The starting design was a 63-residue helical minibinder set against a Spo0A C-terminal domain-containing protein from Oscillospiraceae, or possibly one domain of it. All structures were computed, and every verdict on binding came from a predicted interface rather than a measurement.

Target sequence: MEIQIILRRLGVCTTYKGYKALVLAITLALEDENRLNSITREIYNEVAHQLDSTPSAIEKNLRTVVQRAWRMNPKDLEKMAGYKLEYMPSVSEFLDILFNYIQRSRLHRKK

Starting design: MTREEARRLFEASPQAIHRHKKAFIEIVAEIRGLGDDKDKAASELRKAQRQGPEGVLALLDAQ

Backbone model:
């Protein structure tokens, strides 16, 4: 899975708090895209369950990852998004950006 | 929020979709005749976003 490569581009190390939660969150979205429509119910609760944590803690950890990606590599994040980022994305927008980027990248590789 | 208002907000700021996500999904459901199927409307919007801003504008301008 290319998620690790994407996060490295964004300055997010594998040992960073929230890295594991983010990888799981994206994996869940890739299994069922509709999970992105209600991330607290469909993603935070499930990630929290699997990591023996709470949805609130998962949201905070993911927000910290977003803050780091935005601070360290805002141009790369904007390039992944494919549209202008005037301000730091929410966790929901960040997950959408990464999901769409992965789906775009998979279509280009297959062809 | 009207279709025309959504178009103007998006042209001014592509991030407006995420501030007004429910409203954009409802507009897409109307355009595509999806009724109450919000998941399909969200999927259509996400598919358009993958094509870039031009894809979203094409969706909002669909007949």
């Amino acid at each position: 899975m290319e998620i690790q490569i994407i996060l490295r581009r964004l300055g997010v190390c594998t040992t960073y708090k929230g890295y594991k939660a983010l990888v799981l969150a994206i994996t869940l979205a890739l299994e069922d895209e509709n999970r992105l429509n209600s991330i607290t119910r469909e993603i935070y609760n499930e990630v929290a369950h699997q990591l023996d944590s709470t949805p609130s803690a998962i949201e905070k950890n993911l927000r910290t990852v977003v803050q780091r990606a935005w601070r360290m590599n805002p141009k790369d994040l904007e390039k992944m998004a494919g549209y202008k980022l005037e301000y730091m994305p929410s966790v929901s927008e960040f997950l959408d950006i990464l999901f769409n980027y992965i789906q775009r990248s998979r279509l280009h590789r297959k062809k | 929020m009207t279709r025309e208002e959504a178009r103007r907000l998006f042209e001014a700021s592509p991030q407006a979709i995420h501030r007004h996500k429910k409203a954009f999904i409802e507009i897409v459901a109307e355009i595509r005749g999806l009724g109450d199927d919000k998941d399909k409307a969200a999927s259509e919007l996400r598919k358009a976003q993958r094509q870039g801003p031009e894809g979203v504008l094409a969706l909002l301008d669909a007949q």

On binder helix 2, Pro14, Gln15, His18 and Arg19 met the target's Tyr83–Tyr87 loop and its helical residues Glu93 and Asp96. On helix 4, Asp39, Ser43 and Arg46 faced target Glu33–Asn37, with Arg46 also reaching Asp96 and Phe99, while Arg50 met target Asn100 and Arg104. Binder Ser13 hydrogen-bonded to target Glu86, and binder Lys21 formed a salt bridge with Asp96. Each mutant was compared with its parent sequence, the best design up to that point.

## Mutant 1: position 46

The predicted effect of p.Arg46Tyr was to weaken binding. Arginine had formed salt bridges with target Glu33 and Asp96, hydrogen-bonded to Asn37 and lain against Leu36 and Phe99. Neutral tyrosine probably suited this acidic site less well, although the mutant could not be placed reliably.

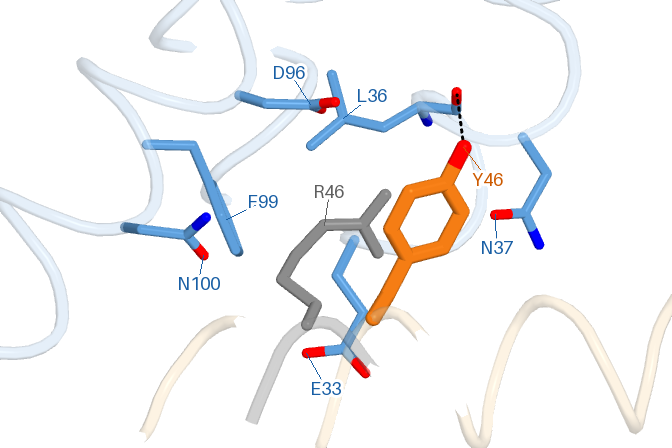
Binder p.Arg46Tyr, with the old side chain in gray, the new in orange, and target residues including Glu33 and Asp96 in blue. Throughout, dashed lines are the polar contacts of just the one model drawn; the discussion ignores those that don't recur across predictions.

## Mutant 2: position 15

The p.Gln15Arg mutant was expected to bind less avidly than the parent sequence. Glutamine had nestled among target Tyr83, Leu85 and Tyr87, hydrogen-bonding to Glu93 and the backbone of Glu86 and Tyr87. No dependable pose emerged for arginine, which may have been too long for this niche.

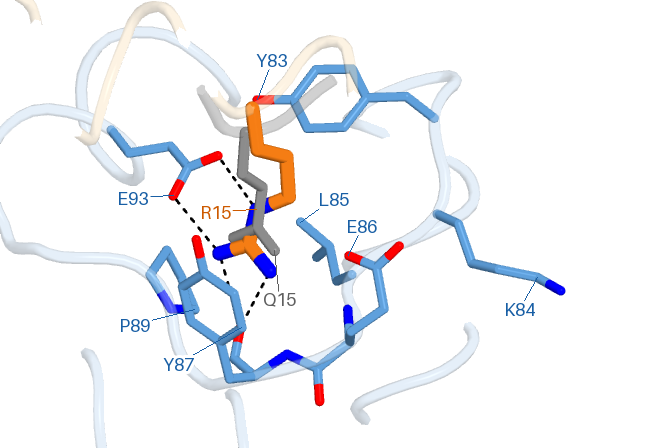
Binder p.Gln15Arg beside target Leu85, Tyr87 and Glu93.

## Mutant 3: positions 15 and 49

Together, p.Gln15Met and p.Gln49Glu were predicted to underperform the parent sequence badly. Methionine lacked the amide behind Gln15's hydrogen bonds, whereas Gln49 had only grazed target Asn100 and Arg104. The complex was uncertain, and neither substitution was tested alone.

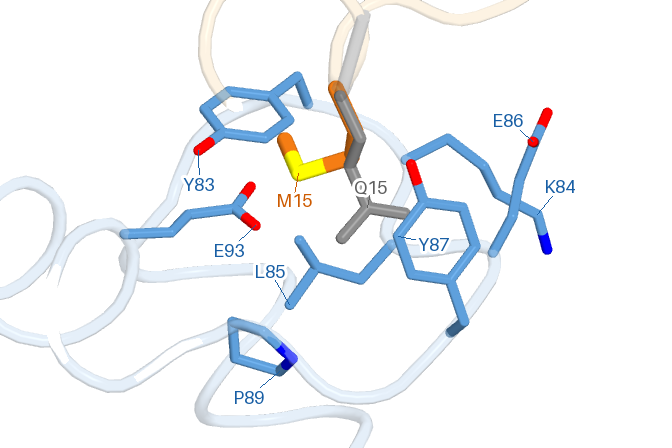
Binder p.Gln15Met, overlaid on the parent's pose, near target Glu86, Tyr87 and Glu93.

## Mutant 4: position 43

Modelling placed p.Ser43Arg above the parent sequence, and it was carried forward. Serine had hydrogen-bonded to target Glu33; arginine lay along that residue and hydrogen-bonded to Asn34. Its greater reach plausibly helped, as may a positive charge near an acid.

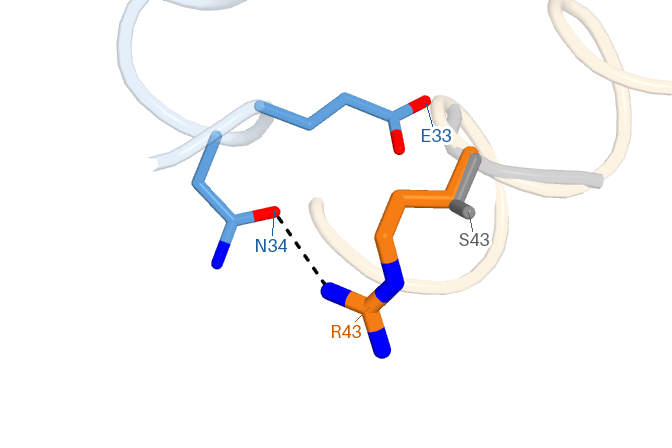
Binder p.Ser43Arg with target Glu33 and Asn34.

## Mutant 5: position 18

Under p.His18Phe, predicted affinity fell sharply. Both rings rested against target Glu93 and Asp96, but the nonpolar one probably made a poorer neighbor for carboxylates. Binder Lys21 lost its salt bridge and Asp39 its contacts with target Asn34 and Asn37, although binder Arg43 and Arg50 gained interactions.

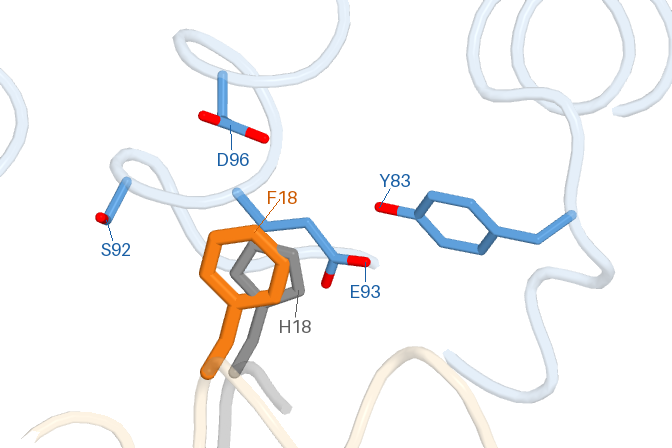
Binder p.His18Phe near target Glu93 and Asp96.

## Mutant 6: position 39

The computed effect of p.Asp39Glu was to weaken binding greatly. Glutamate still touched target Asn34 but lost the hydrogen bond to Asn37, and binder Arg50 lost its bond to target Asn100. With charge unchanged, the extra length seemed responsible.

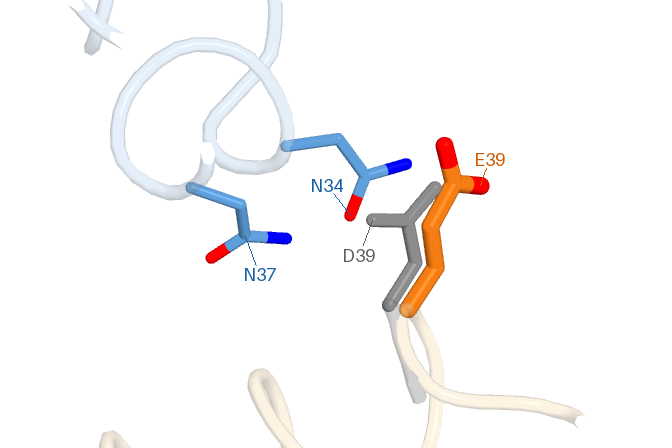
Binder p.Asp39Glu with target Asn34 and Asn37.

## Mutant 7: positions 19 and 46

The mutant combining p.Arg19Trp and p.Arg46Ser was expected to bind far less avidly than its parent. Trp19 stayed against target Tyr87 without arginine's hydrogen bond, while Ser46 gave up the salt bridges and merely brushed target Glu33 and Asn100. Binder Gln15 and Lys21 also lost contacts. Either substitution could have contributed.

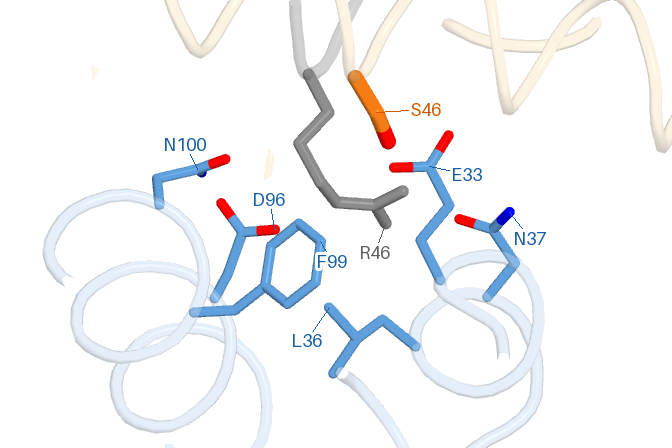
Binder p.Arg46Ser amid target Glu33, Asp96 and Asn100.

## Mutant 8: position 46

Repeated with binder Arg43 present, p.Arg46Tyr fell far short of the parent sequence in prediction. Again no reliable pose emerged, suggesting that the nearby arginine could not replace Arg46 between the target's acids.

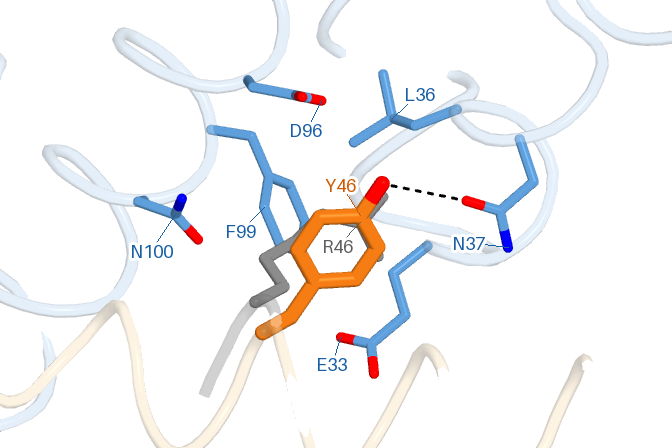
Binder p.Arg46Tyr amid target Glu33, Asn37 and Asp96.

## Mutant 9: positions 42 and 50

Computation placed p.Ala42Leu with p.Arg50Gln well below the parent sequence. Leu42 made fuller contact with target Asn37. Gln50 kept the hydrogen bond to target Asn100 but lost Gln103 and Arg104, and binder Arg46 no longer packed against target Glu33. These losses may have outweighed the gain, though the substitutions were not separated.

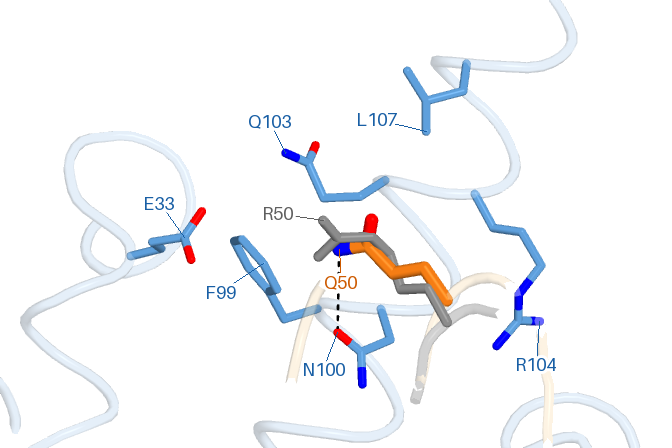
Binder p.Arg50Gln near target Asn100, Gln103 and Arg104.

## Mutant 10: positions 15 and 39

Under p.Gln15Arg and p.Asp39Glu, modelled affinity dropped steeply. The binder could not be positioned with confidence. Each substitution had been unfavorable alone, and both lengthened side chains whose hydrogen bonds probably required a close fit.

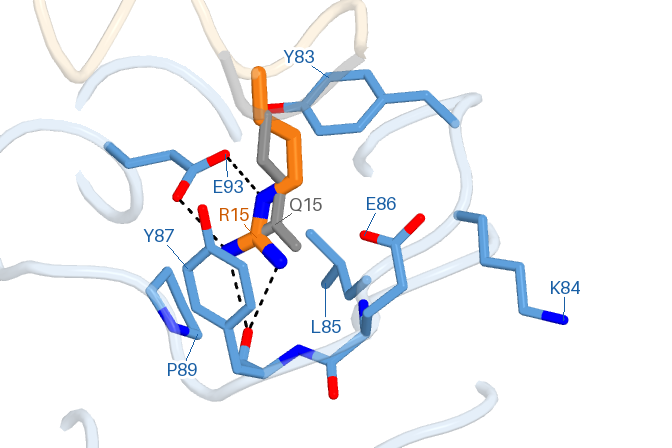
Binder p.Gln15Arg near target Glu86, Tyr87 and Glu93.

## Mutant 11: positions 47 and 51

The joint effect of p.Lys47Arg and p.Gln51Glu was to strengthen predicted binding, and both were retained. Neither position touched the target consistently, before or after. Binder Arg46 gained a backbone hydrogen bond to target Asn100, but the contacts did not explain how the substitutions helped.

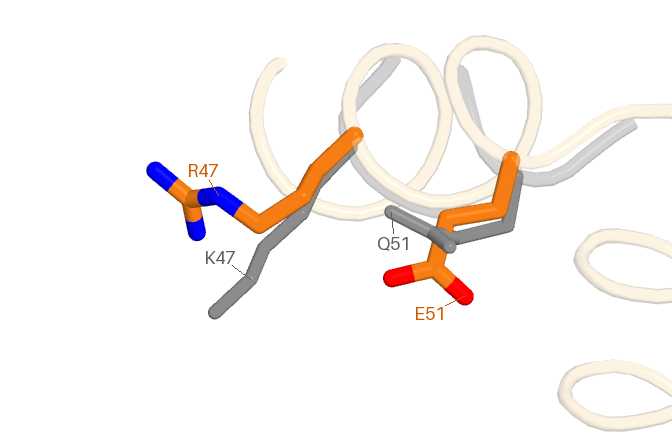
Binder p.Lys47Arg and p.Gln51Glu, with no target residue near enough to draw.

## Mutant 12: position 49

The p.Gln49Leu mutant was expected to bind more avidly, and became the parent sequence. Where glutamine had skimmed target Asn100 and Arg104, leucine settled against Tyr83, whose ring plausibly favored a hydrophobic partner. Binder Arg47 gained a salt bridge to target Glu33, and binder Arg46 packed against Asp96. Binder Lys21 traded its salt bridge for a hydrogen bond to the backbone of target Leu36.

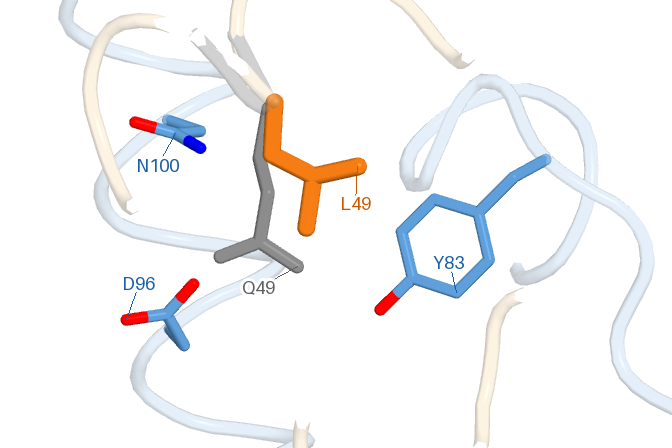
Binder p.Gln49Leu with target Tyr83, Asp96 and Asn100.

## Mutant 13: positions 49 and 50

The pair p.Leu49Val and p.Arg50Glu was predicted to trail the parent sequence widely. Val49 still met target Tyr83, but Glu50 kept only its packing against target Asn100. Binder Arg46 also lost some packing and its backbone hydrogen bond. Charge reversal was a plausible cause, though valine could not be cleared.

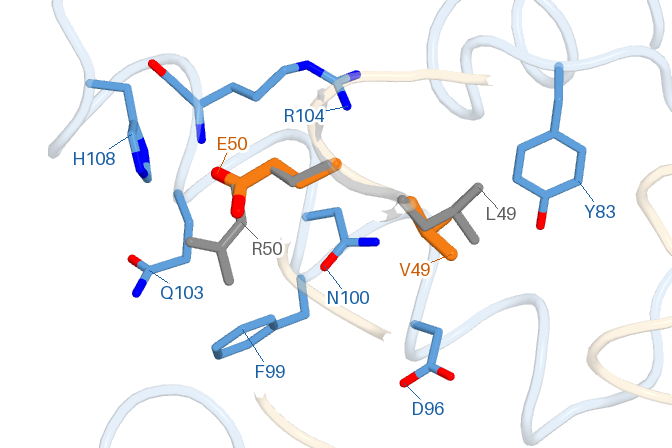
Binder p.Leu49Val and p.Arg50Glu near target Tyr83, Asn100 and Arg104.

## Mutant 14: position 50

Modelling put p.Arg50Asp far below the parent sequence. Aspartate gained a salt bridge to target Arg104 but lost the Gln103 contact and the hydrogen bonds to Asn100 and Arg104. Binder Arg46 also lost its backbone bond. Arginine's reach and hydrogen bonding apparently mattered more than the new charge pair.

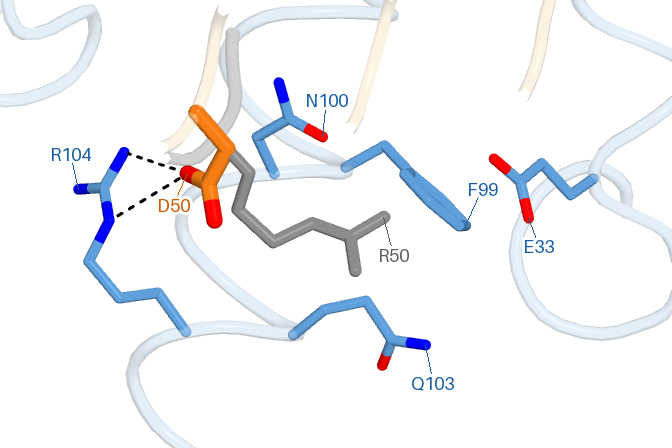
Binder p.Arg50Asp beside target Asn100, Gln103 and Arg104.

## Mutant 15: position 14

Under p.Pro14Val, computed affinity declined markedly. Proline had rested against target Tyr83, and valine yielded no trustworthy pose. The rigid ring may have both fitted the tyrosine and shaped the start of helix 2.

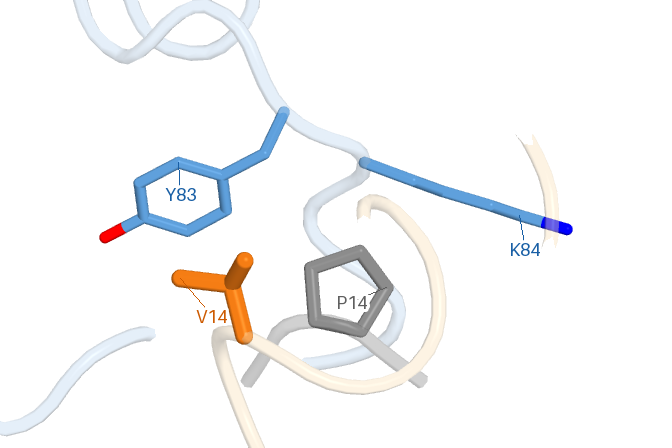
Binder p.Pro14Val with target Tyr83 and Lys84.

## Mutant 16: position 46

In the Leu49-containing parent, p.Arg46Tyr was predicted to weaken binding severely. Tyrosine touched target Leu36 and hydrogen-bonded to Asp96, but formed no salt bridges. Binder His18 and Lys21 gained polar contacts while Asp39, Arg43 and Arg47 each lost one, suggesting that Arg46 had helped seat helix 4.

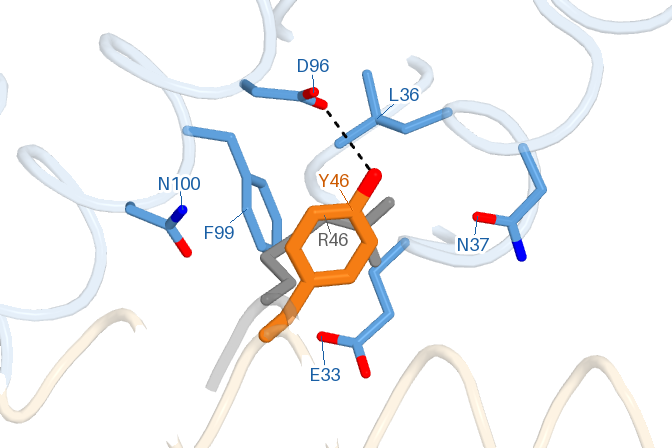
Binder p.Arg46Tyr among target Glu33, Leu36 and Asp96.

## The resulting design

The best design was mutant 12, which carried p.Ser43Arg, p.Lys47Arg, p.Gln49Leu and p.Gln51Glu. Its interface was confidently modelled, and its predicted binding far exceeded that of the starting design.

Final sequence: MTREEARRLFEASPQAIHRHKKAFIEIVAEIRGLGDDKDKAARELRRALREGPEGVLALLDAQ

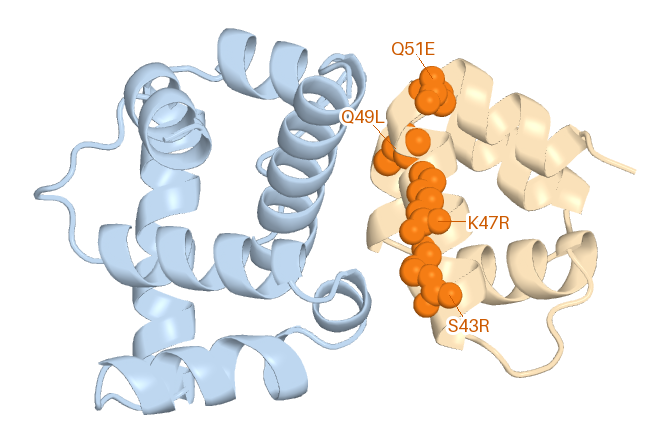
The final complex, with the target pale blue, the binder pale orange and the substituted side chains as orange spheres.

On binder helix 4, the predictions favored Arg46 spanning target Glu33 and Asp96, Arg50 lying along target Asn100 and Gln103, and the short Asp39 bonding to target Asn37. They also rewarded arginine's reach at 43 and a hydrophobic leucine at 49 against target Tyr83; Arg47 and Glu51 were supported only as a pair. On helix 2, they favored proline at 14, a glutamine amide at 15 for the target loop's backbone, and polar histidine at 18 beside the target's acids. They argued against tyrosine at 46, acids at 50, valine at 14, arginine at 15, phenylalanine at 18, and even the conservative lengthening of Asp39.